The target was the DUF1018 domain-containing protein from Thermodesulfovibrio.

Target sequence: MQNKGITKRQIKLIHTLKNRLGWDDLQYRMFLMENSPNFASSCLDLGEEVAESIIIKMRAEAVKKGLWQDYAKIKKYEALDGRERMATGAQLRKIEAMWKEICTVKDEKGRAKILRAMLWKKFKVSDLRFLEDYQVKKVIKMLEAMKQRSKNATNTLQAVR

Starting minibinder sequence: NIDEGLTEEERRFIEEDRRQAEENRRQAEELAKLPPEELMRRAEENPASVFFVALALPIQLQQ

Predicted complex (target, then binder):
């Protein structure tokens, strides 16, 4: 079974965030339905990947309202460390940095959109945050090859001069 | 089993979540008796009803 259900840790975080946001039942369930592909109205019906996405969005909303401390001093993706068989924050930061060096698109949102499309096409993963440990090595090798092709093209142009 | 290894507070959250979801489903079942045109009209006029209309439409399709 490829789809793992919501974990105990995720339930605790959703509960804490709901309380911090002060959401009543209707606000909470509408948020779940709006942000789940199966229109789940209970967190117990969420898959692990969807639940993680919801937690990220709830945390962002709480931070926006000053109800949750934004750990801006914490490195990007650091909160994702410790997940069983999943990519570490350091691995995700490395992938993102490599992609930034290769991609010609200047804005961050555009770069992320293209990367998500590549990950979906190659690995059936909707966002880099959901890469499994074993997939990280494959992604890095793919990006290294792309970087080398870009570097060779640049060197060829310079040599003609 | 997700219930195992949970604190009392976490168990109450899950129990309340299940109970409220069942209550909401019952309300959606009553709404599912209305024509789809009326359901959409209610959702357009009253944002609070959007949730219950969203639950009711799948029920109506099964009936």
């Amino acid at each position: 079974m490829q789809n793992k259900g919501i974990t105990k840790r995720q339930i605790k975080l959703i509960h804490t965030l709901k309380n911090r946001l002060g959401w009543d039942d209707l606000q909470y369930r509408m948020f779940l339905m709006e942000n789940s592909p199966n229109f789940a109205s209970s967190c117990l019906d969420l898959g692990e990947e969807v639940a993680e996405s919801i937690i990220i969005k709830m945390r962002a909303e709480a931070v926006k309202k000053g109800l949750w401390q934004d750990y801006a001093k914490i490195k990007k993706y650091e909160a994702l460390d410790g997940r069983e068989r999943m990519a570490t924050g350091a691995q995700l930061r490395k992938i993102e940095a490599m992609w930034k060096e290769i991609c010609t698109v200047k804005d961050e949102k555009g770069r992320a959109k293209i990367l998500r499309a590549m990950l979906w096409k190659k690995f059936k993963v909707s966002d880099l945050r959901f890469l499994e440990d074993y997939q990280v090595k494959k992604v890095i090798k793919m990006l290294e090859a792309m970087k080398q092709r870009s570097k060779n093209a640049t060197n060829t142009l310079q040599a003609v001069r | 089993n997700i219930d195992e290894g949970l604190t009392e507070e976490e168990r109450r959250f899950i129990e309340e979540d299940r109970r409220q979801a069942e209550e909401n489903r019952r309300q959606a079942e009553e709404l599912a008796k209305l024509p789809p045109e009326e359901l959409m009209r209610r959702a357009e006029e009253n944002p609070a009803s959007v949730f219950f209309v969203a639950l009711a439409l799948p029920i109506q399709l099964q009936q």

Every structure and binding outcome described here was predicted by computation, and none was measured.

## Variant 1: N24T, F51H

In the N24T, F51H variant, predicted recognition of the target was poorer than in the starting design. The mutations shortened a polar side chain in binder helix 1 and put a smaller, more polar ring in helix 3. Neither design could be placed reliably on the target, so contacts offered no explanation. The starting design was kept.

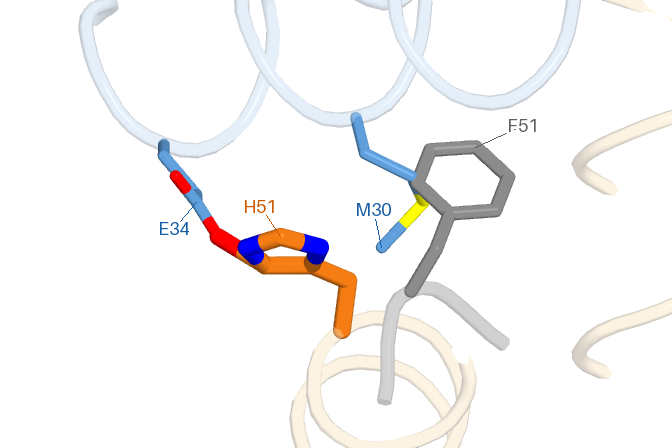
F51H near target M30 and E34, with the old binder laid onto the new pose, the old side chain in gray, the new one in orange and target residues in blue. Only one of the repeated predictions is pictured each time, with dashes for its possible hydrogen bonds; the text follows the consensus of the predictions, so the two can differ.

## Variant 2: I2R, I14M

Following I2R and I14M, the binder was predicted to hold the target about as tightly as the starting design. A positive charge in its opening loop and a more flexible hydrophobic residue in helix 1 left its placement unresolved. Neither was retained.

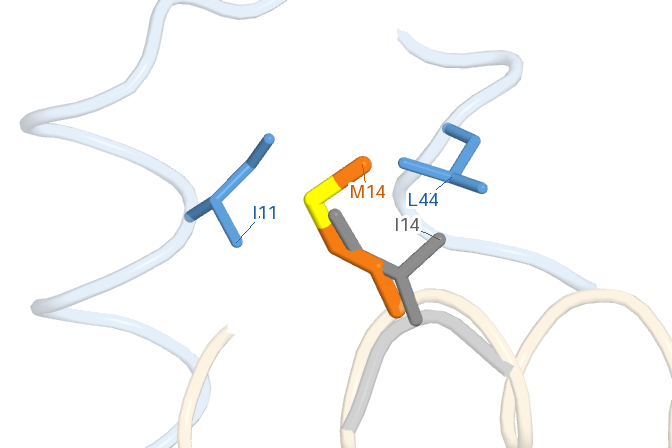
Binder mutation I14M beside target I11 and L44.

## Variant 3: F13I, I14V, N24H

When F13I, I14V and N24H were applied, predicted binding stayed roughly flat. The binder did, however, take up a defined position. Its I13 lay against target H15 and its V14 against target L44, while its H24 hydrogen-bonded to target D25 and touched L26. This suggested a binding face along helix 1, but the mutations were not carried forward.

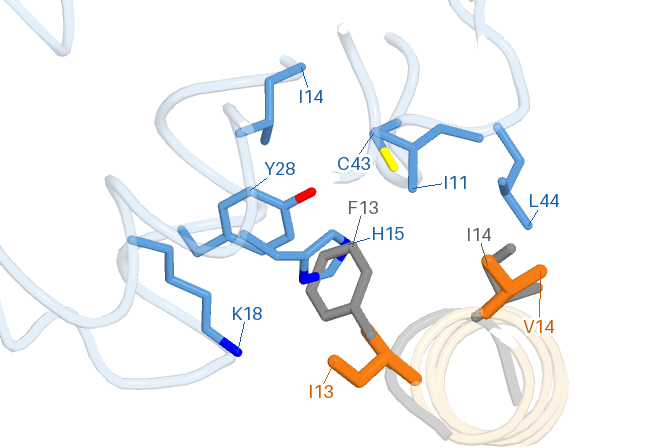
F13I and I14V on the binder, with target residues including I11, H15 and L44.

## Variant 4: L6A, E10K, F51M

With L6A, E10K and F51M, modelled recognition was poorer than at the start. The binder had a loop leucine trimmed, a helix 1 charge reversed and a helix 3 ring exchanged for a flexible chain. No dependable complex emerged to show which mattered, and all three were dropped.

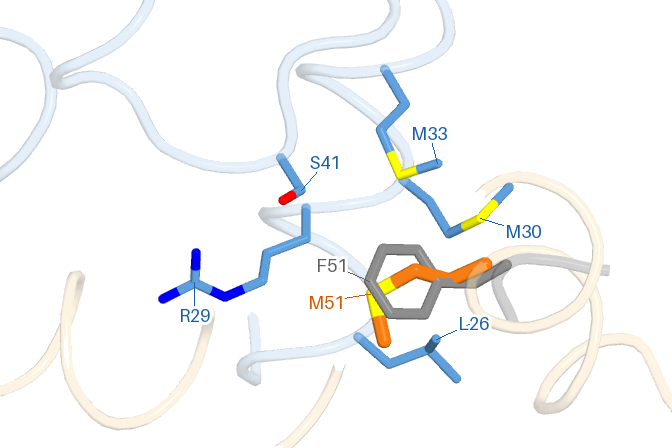
F51M among target L26, R29, M30, M33 and S41.

## Variant 5: E9Q, D17L, A21W

After E9Q, D17L and A21W, the binder was expected to bind less tightly, so the starting design stayed. Helix 1 lost two negative charges and gained hydrophobic bulk. The lost acids may have mattered, but the binding geometry was too uncertain to tell.

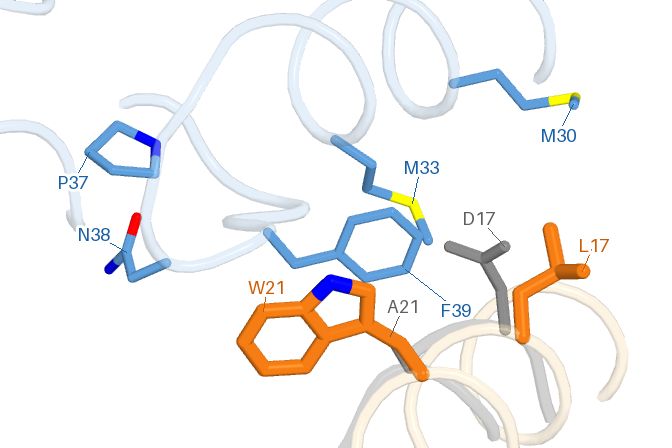
D17L and A21W near target M30, M33 and F39, with the old binder laid onto the new pose.

## Variant 6: E4D, F13L

Applying E4D and F13L left computed binding about level. In the defined complex that appeared, binder D4 had no lasting partner, while binder L13 rested on target H15, as isoleucine had in variant 3. An aliphatic side chain thus seemed acceptable beside that ring, though neither mutation was adopted.

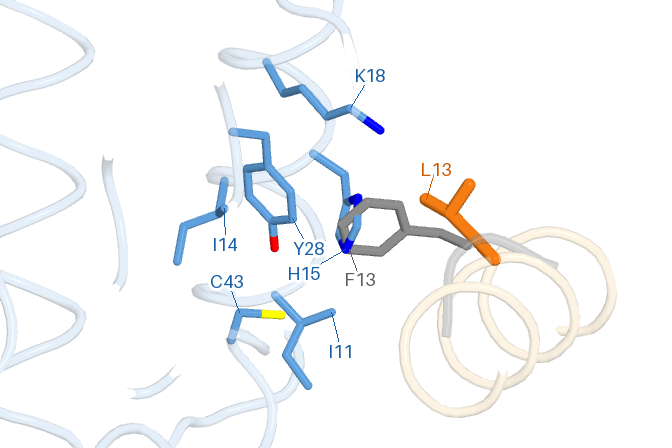
F13L with target residues including I11, H15 and Y28.

## Variant 7: G5D, A48G

In the G5D, A48G variant, predicted recognition was essentially intact. Removing a glycine can stiffen a loop, and adding one can loosen a helix, but no trustworthy placement showed either affecting the interface. The starting design remained the best design so far.

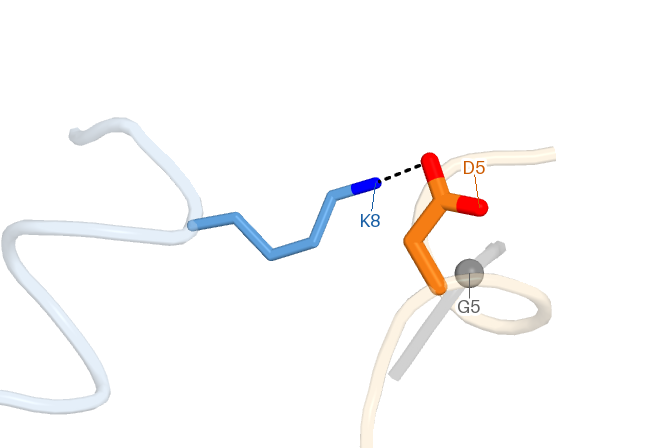
G5D near target K8.

## Variant 8: E9K, A21R

Following E9K and A21R, the binder was predicted to bind less tightly, and both were discarded. Each made helix 1 more positive, which might be unfavorable near the target's lysines and arginines. Without a settled complex, this remained conjecture.

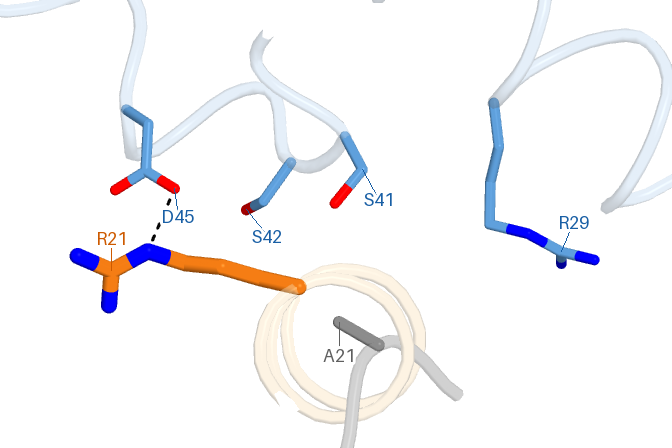
A21R near target R29, S41, S42 and D45.

## Variant 9: I14W, F51I

When I14W and F51I were introduced, predicted binding went down, and neither was kept. Binder helix 1 gained a bulky ring and helix 3 lost one. Contacts could not be assigned, but this was the third poorer variant in which binder F51 had been replaced.

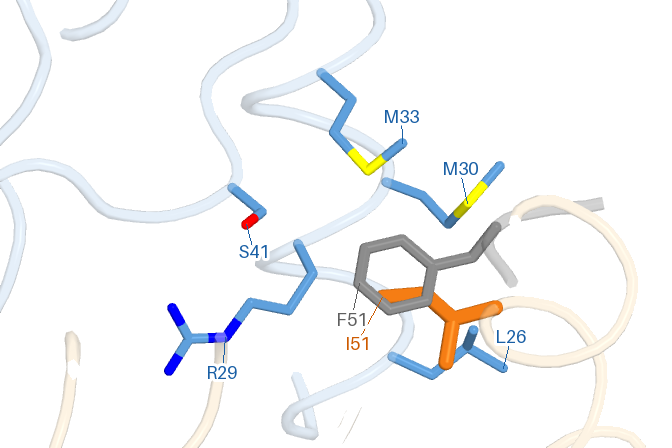
F51I among target L26, R29, M30, M33 and S41.

## Variant 10: E4K, D17F

The E4K, D17F variant showed poorer computed recognition and was set aside. As in variant 5, the binder lost two acids and position 17 became hydrophobic. Its position on the target was again too doubtful to reveal a cause.

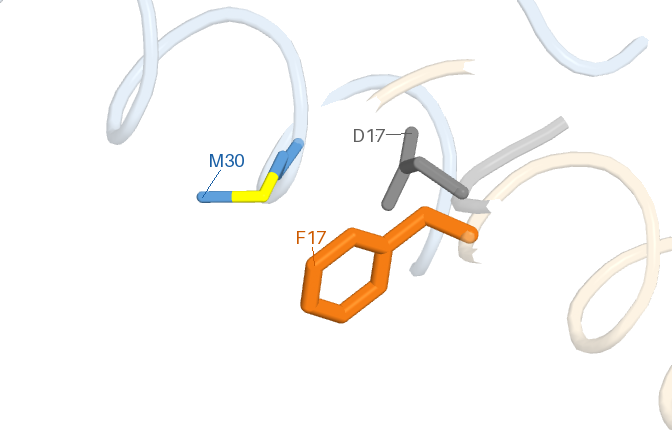
D17F near target M30, with the old binder laid onto the new pose.

## Variant 11: A54K, P58L

Following A54K and P58L, the binder was predicted to bind more tightly, and it became the best design so far. It now had a defined placement, with binder K54 lying against target M33 and binder L58 against target F39.

Leucine offers a nonpolar surface suited to an aromatic ring, and removing proline may also have steadied helix 3. Lysine's long hydrocarbon stem can likewise pack beside methionine. Because the mutations arrived together, neither could take sole credit, and both were carried forward.

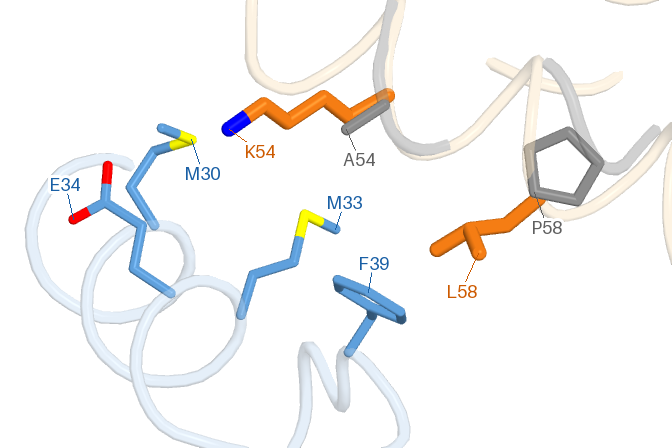
A54K and P58L with target M30, M33, E34 and F39.

## Variant 12: Q20K, E22A

When Q20K and E22A were added to variant 11, predicted binding stayed about flat. Binder Q20 had touched target D25 and R29, whereas K20 touched only D25, a natural neighbor for a positive side chain. Binder position 22 had no consistent partner before or after. Although binder E10 gained a salt bridge to target K12, there was no net benefit, and the pair was not kept.

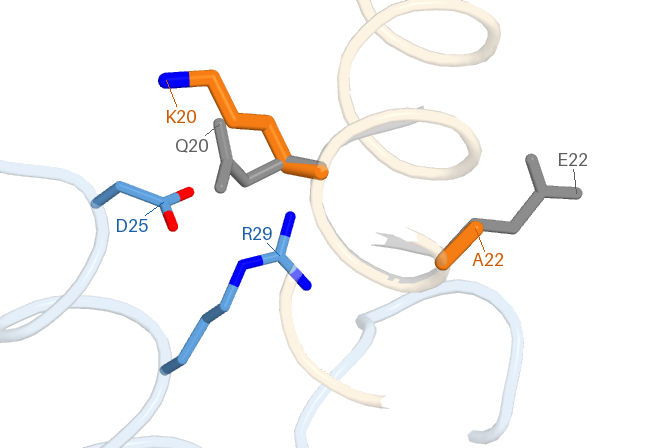
Q20K and E22A with target D25 and R29.

## Variant 13: E10W, F13Q, K54M

In the E10W, F13Q, K54M variant, modelled recognition was poorer, so variant 11 stood. Binder E10 had contacted target K12, binder F13 had nestled among target I11, H15 and C43, and binder K54 had met target M33. The mutated binder had no reliable placement. Losing an acid beside a lysine, or making a packing residue polar, could each have contributed.

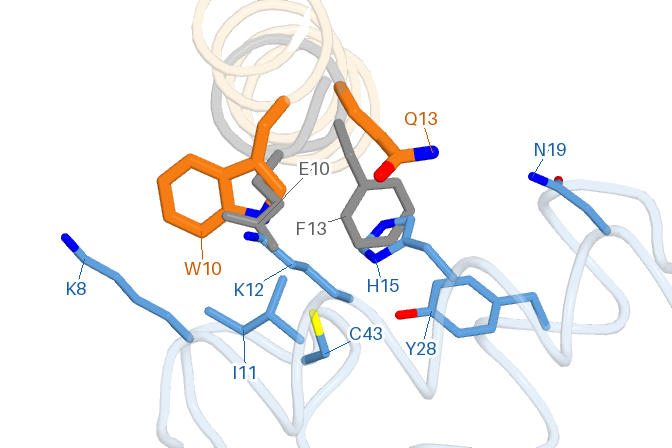
F13Q and E10W with target residues including I11, K12, H15 and C43.

## Variant 14: E10L, D17Q

After E10L and D17Q, the binder was expected to bind far less tightly, and both were rejected. Binder D17 had formed a salt bridge and a backbone hydrogen bond with target R29, plus a hydrogen bond to target S42. Glutamine can hydrogen-bond but is longer and uncharged, so it probably could not sustain this network. E10L also removed the acid beside target K12, and no well-defined complex remained.

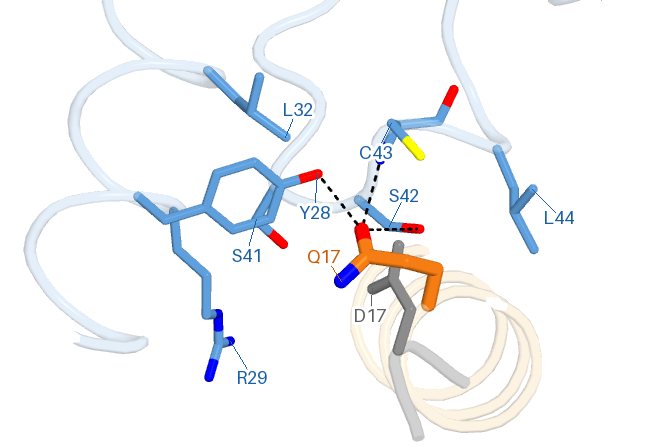
D17Q with target residues including Y28, R29 and S42.

## Variant 15: F13A, F51E

With F13A and F51E applied, predicted binding fell sharply, and variant 11 was retained. Binder F51 had sat among target L26, R29, M30, M33 and S41, a largely nonpolar patch where burying a carboxylate would probably be costly. Alanine at binder position 13 also removed most of the surface that had met target I11, H15 and C43. Either change could explain why the placement became uncertain.

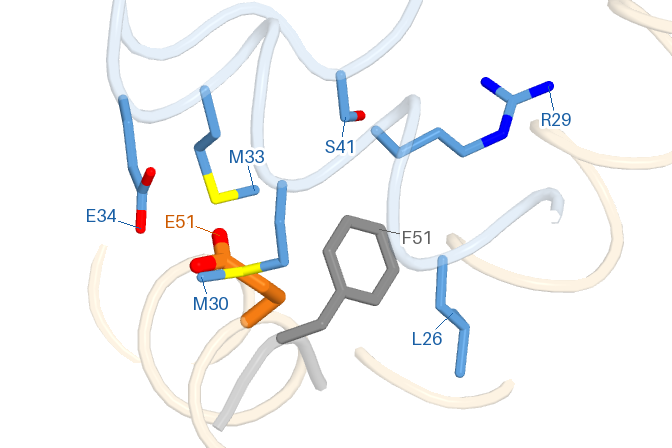
F51E near target L26, R29, M30 and M33, with the variant laid onto the earlier design's pose.

## Variant 16: Q27R, K54A

In the Q27R, K54A variant, predicted recognition was about unchanged. Binder position 27 made no persistent contact in either form, and A54 only grazed target M33, where lysine had packed. That contact therefore seemed dispensable, hinting that P58L had mattered more in variant 11, although Q27R clouded the comparison. Neither mutation was adopted.

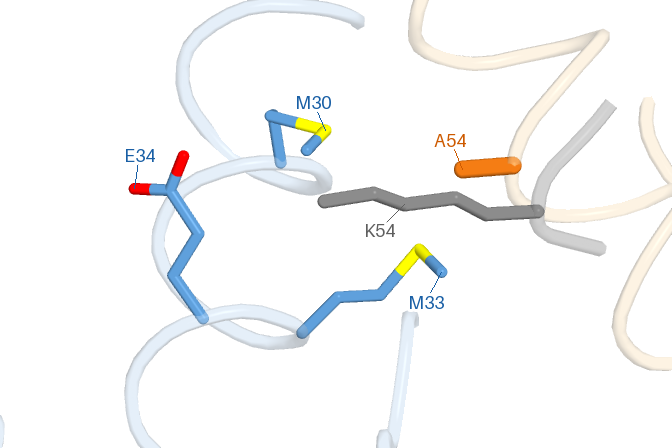
K54A beside target M30, M33 and E34.

## Variant 17: F13I, Q20K, N24H

Following F13I, Q20K and N24H, the binder was predicted to bind more tightly than variant 11 and became the best design so far. Its smaller I13 kept contact with target H15 but gave up I11 and C43, and its K20 kept target D25 but not R29. Binder H24 preserved asparagine's hydrogen bond to target D25 and added packing against L26.

Elsewhere, binder E9 gained a salt bridge to target K12, binder D17 gained packing and a hydrogen bond with target H15, and binder K54 left target M33. Helix 1 may have seated better with less bulk at position 13. Each mutation had already appeared in a variant that brought no gain, so the benefit seemed to depend on their combination or on the altered helix 3.

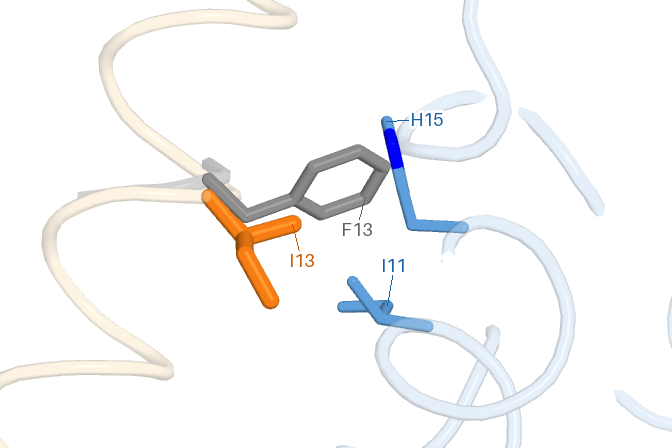
F13I beside target I11 and H15, with the old binder laid onto the new pose.

## Variant 18: L6A, E44A

When L6A and E44A were applied to variant 17, computed binding went up, and both were carried forward. Binder L6 had lacked a stable partner, but A6 tucked against target K8, and binder I2 now reached target K8 and I11. The smaller side chain plausibly let the loop approach the target. Binder position 44, in helix 2, made no regular contact before or after, though an indirect contribution could not be excluded.

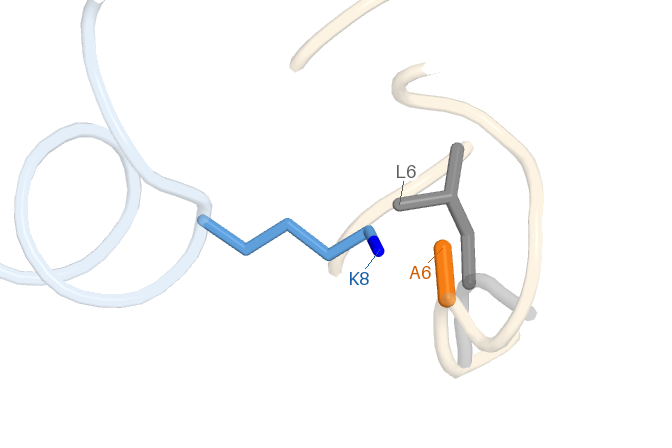
L6A beside target K8.

## Variant 19: D17V, F51I

In the D17V, F51I variant, predicted recognition was far poorer than in variant 18, and both mutations were dropped. Valine could reproduce neither the salt bridge from binder D17 to target R29 nor side-chain hydrogen bonds to target H15, Y28 and S42. Isoleucine probably covered the patch around target M30 and M33 less well than the broad ring of binder F51. The binder could no longer be positioned with confidence.

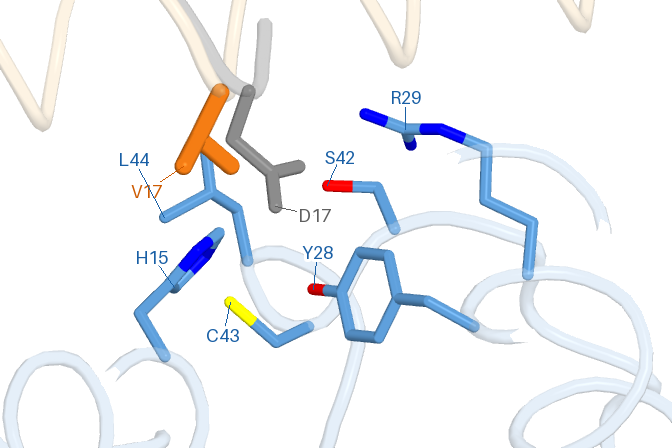
D17V near target H15, Y28, R29 and S42, with the variant laid onto the earlier design's pose.

## The resulting design

Variant 18 was the best overall, with far better predicted binding than the start and a confidently modelled interface. It carried L6A, F13I, Q20K, N24H, E44A, A54K and P58L.

Final sequence: NIDEGATEEERRIIEEDRRKAEEHRRQAEELAKLPPEELMRRAAENPASVFFVKLALLIQLQQ

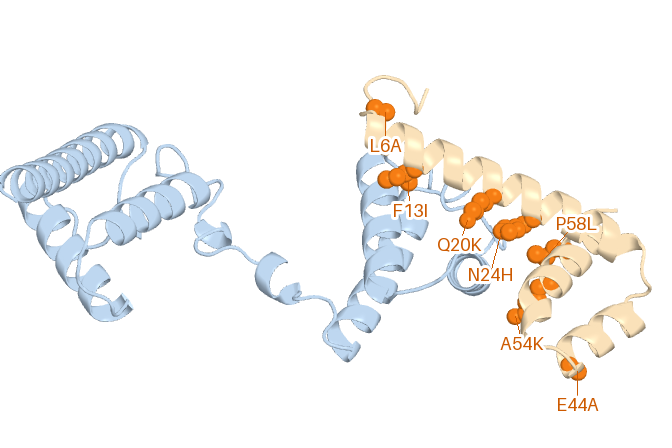
The whole final complex, with the target in pale blue, the binder in pale orange and side chains that differ from the start as orange spheres.

The predictions favored two anchors on the binder: a short acid, D17, among target H15, Y28, R29 and S42, and a nonpolar aromatic ring, F51, against target L26, M30 and M33. Every variant that replaced either fared worse, although each also carried other mutations.

Along binder helix 1, the favored design set an acid, E9, against target K12, medium-sized hydrophobic residues at 13 and 14 against target H15, I11 and L44, and a hydrogen-bonding ring, H24, beside target D25 and L26. In the binder's opening loop, a small A6 and a hydrophobic I2 met target K8. In helix 3, nonpolar binder L58 met target F39. Binder K54 ended up touching target M30 and forming a salt bridge with E34, though alanine had earlier been tolerated there.

The predictions argued against removing the charge at binder position 17 or replacing F51 with a polar, charged or aliphatic residue. More tentatively, they disfavored losing the binder's acids at 9 and 10, placing alanine or glutamine at 13, and adding large side chains at 14 or 21.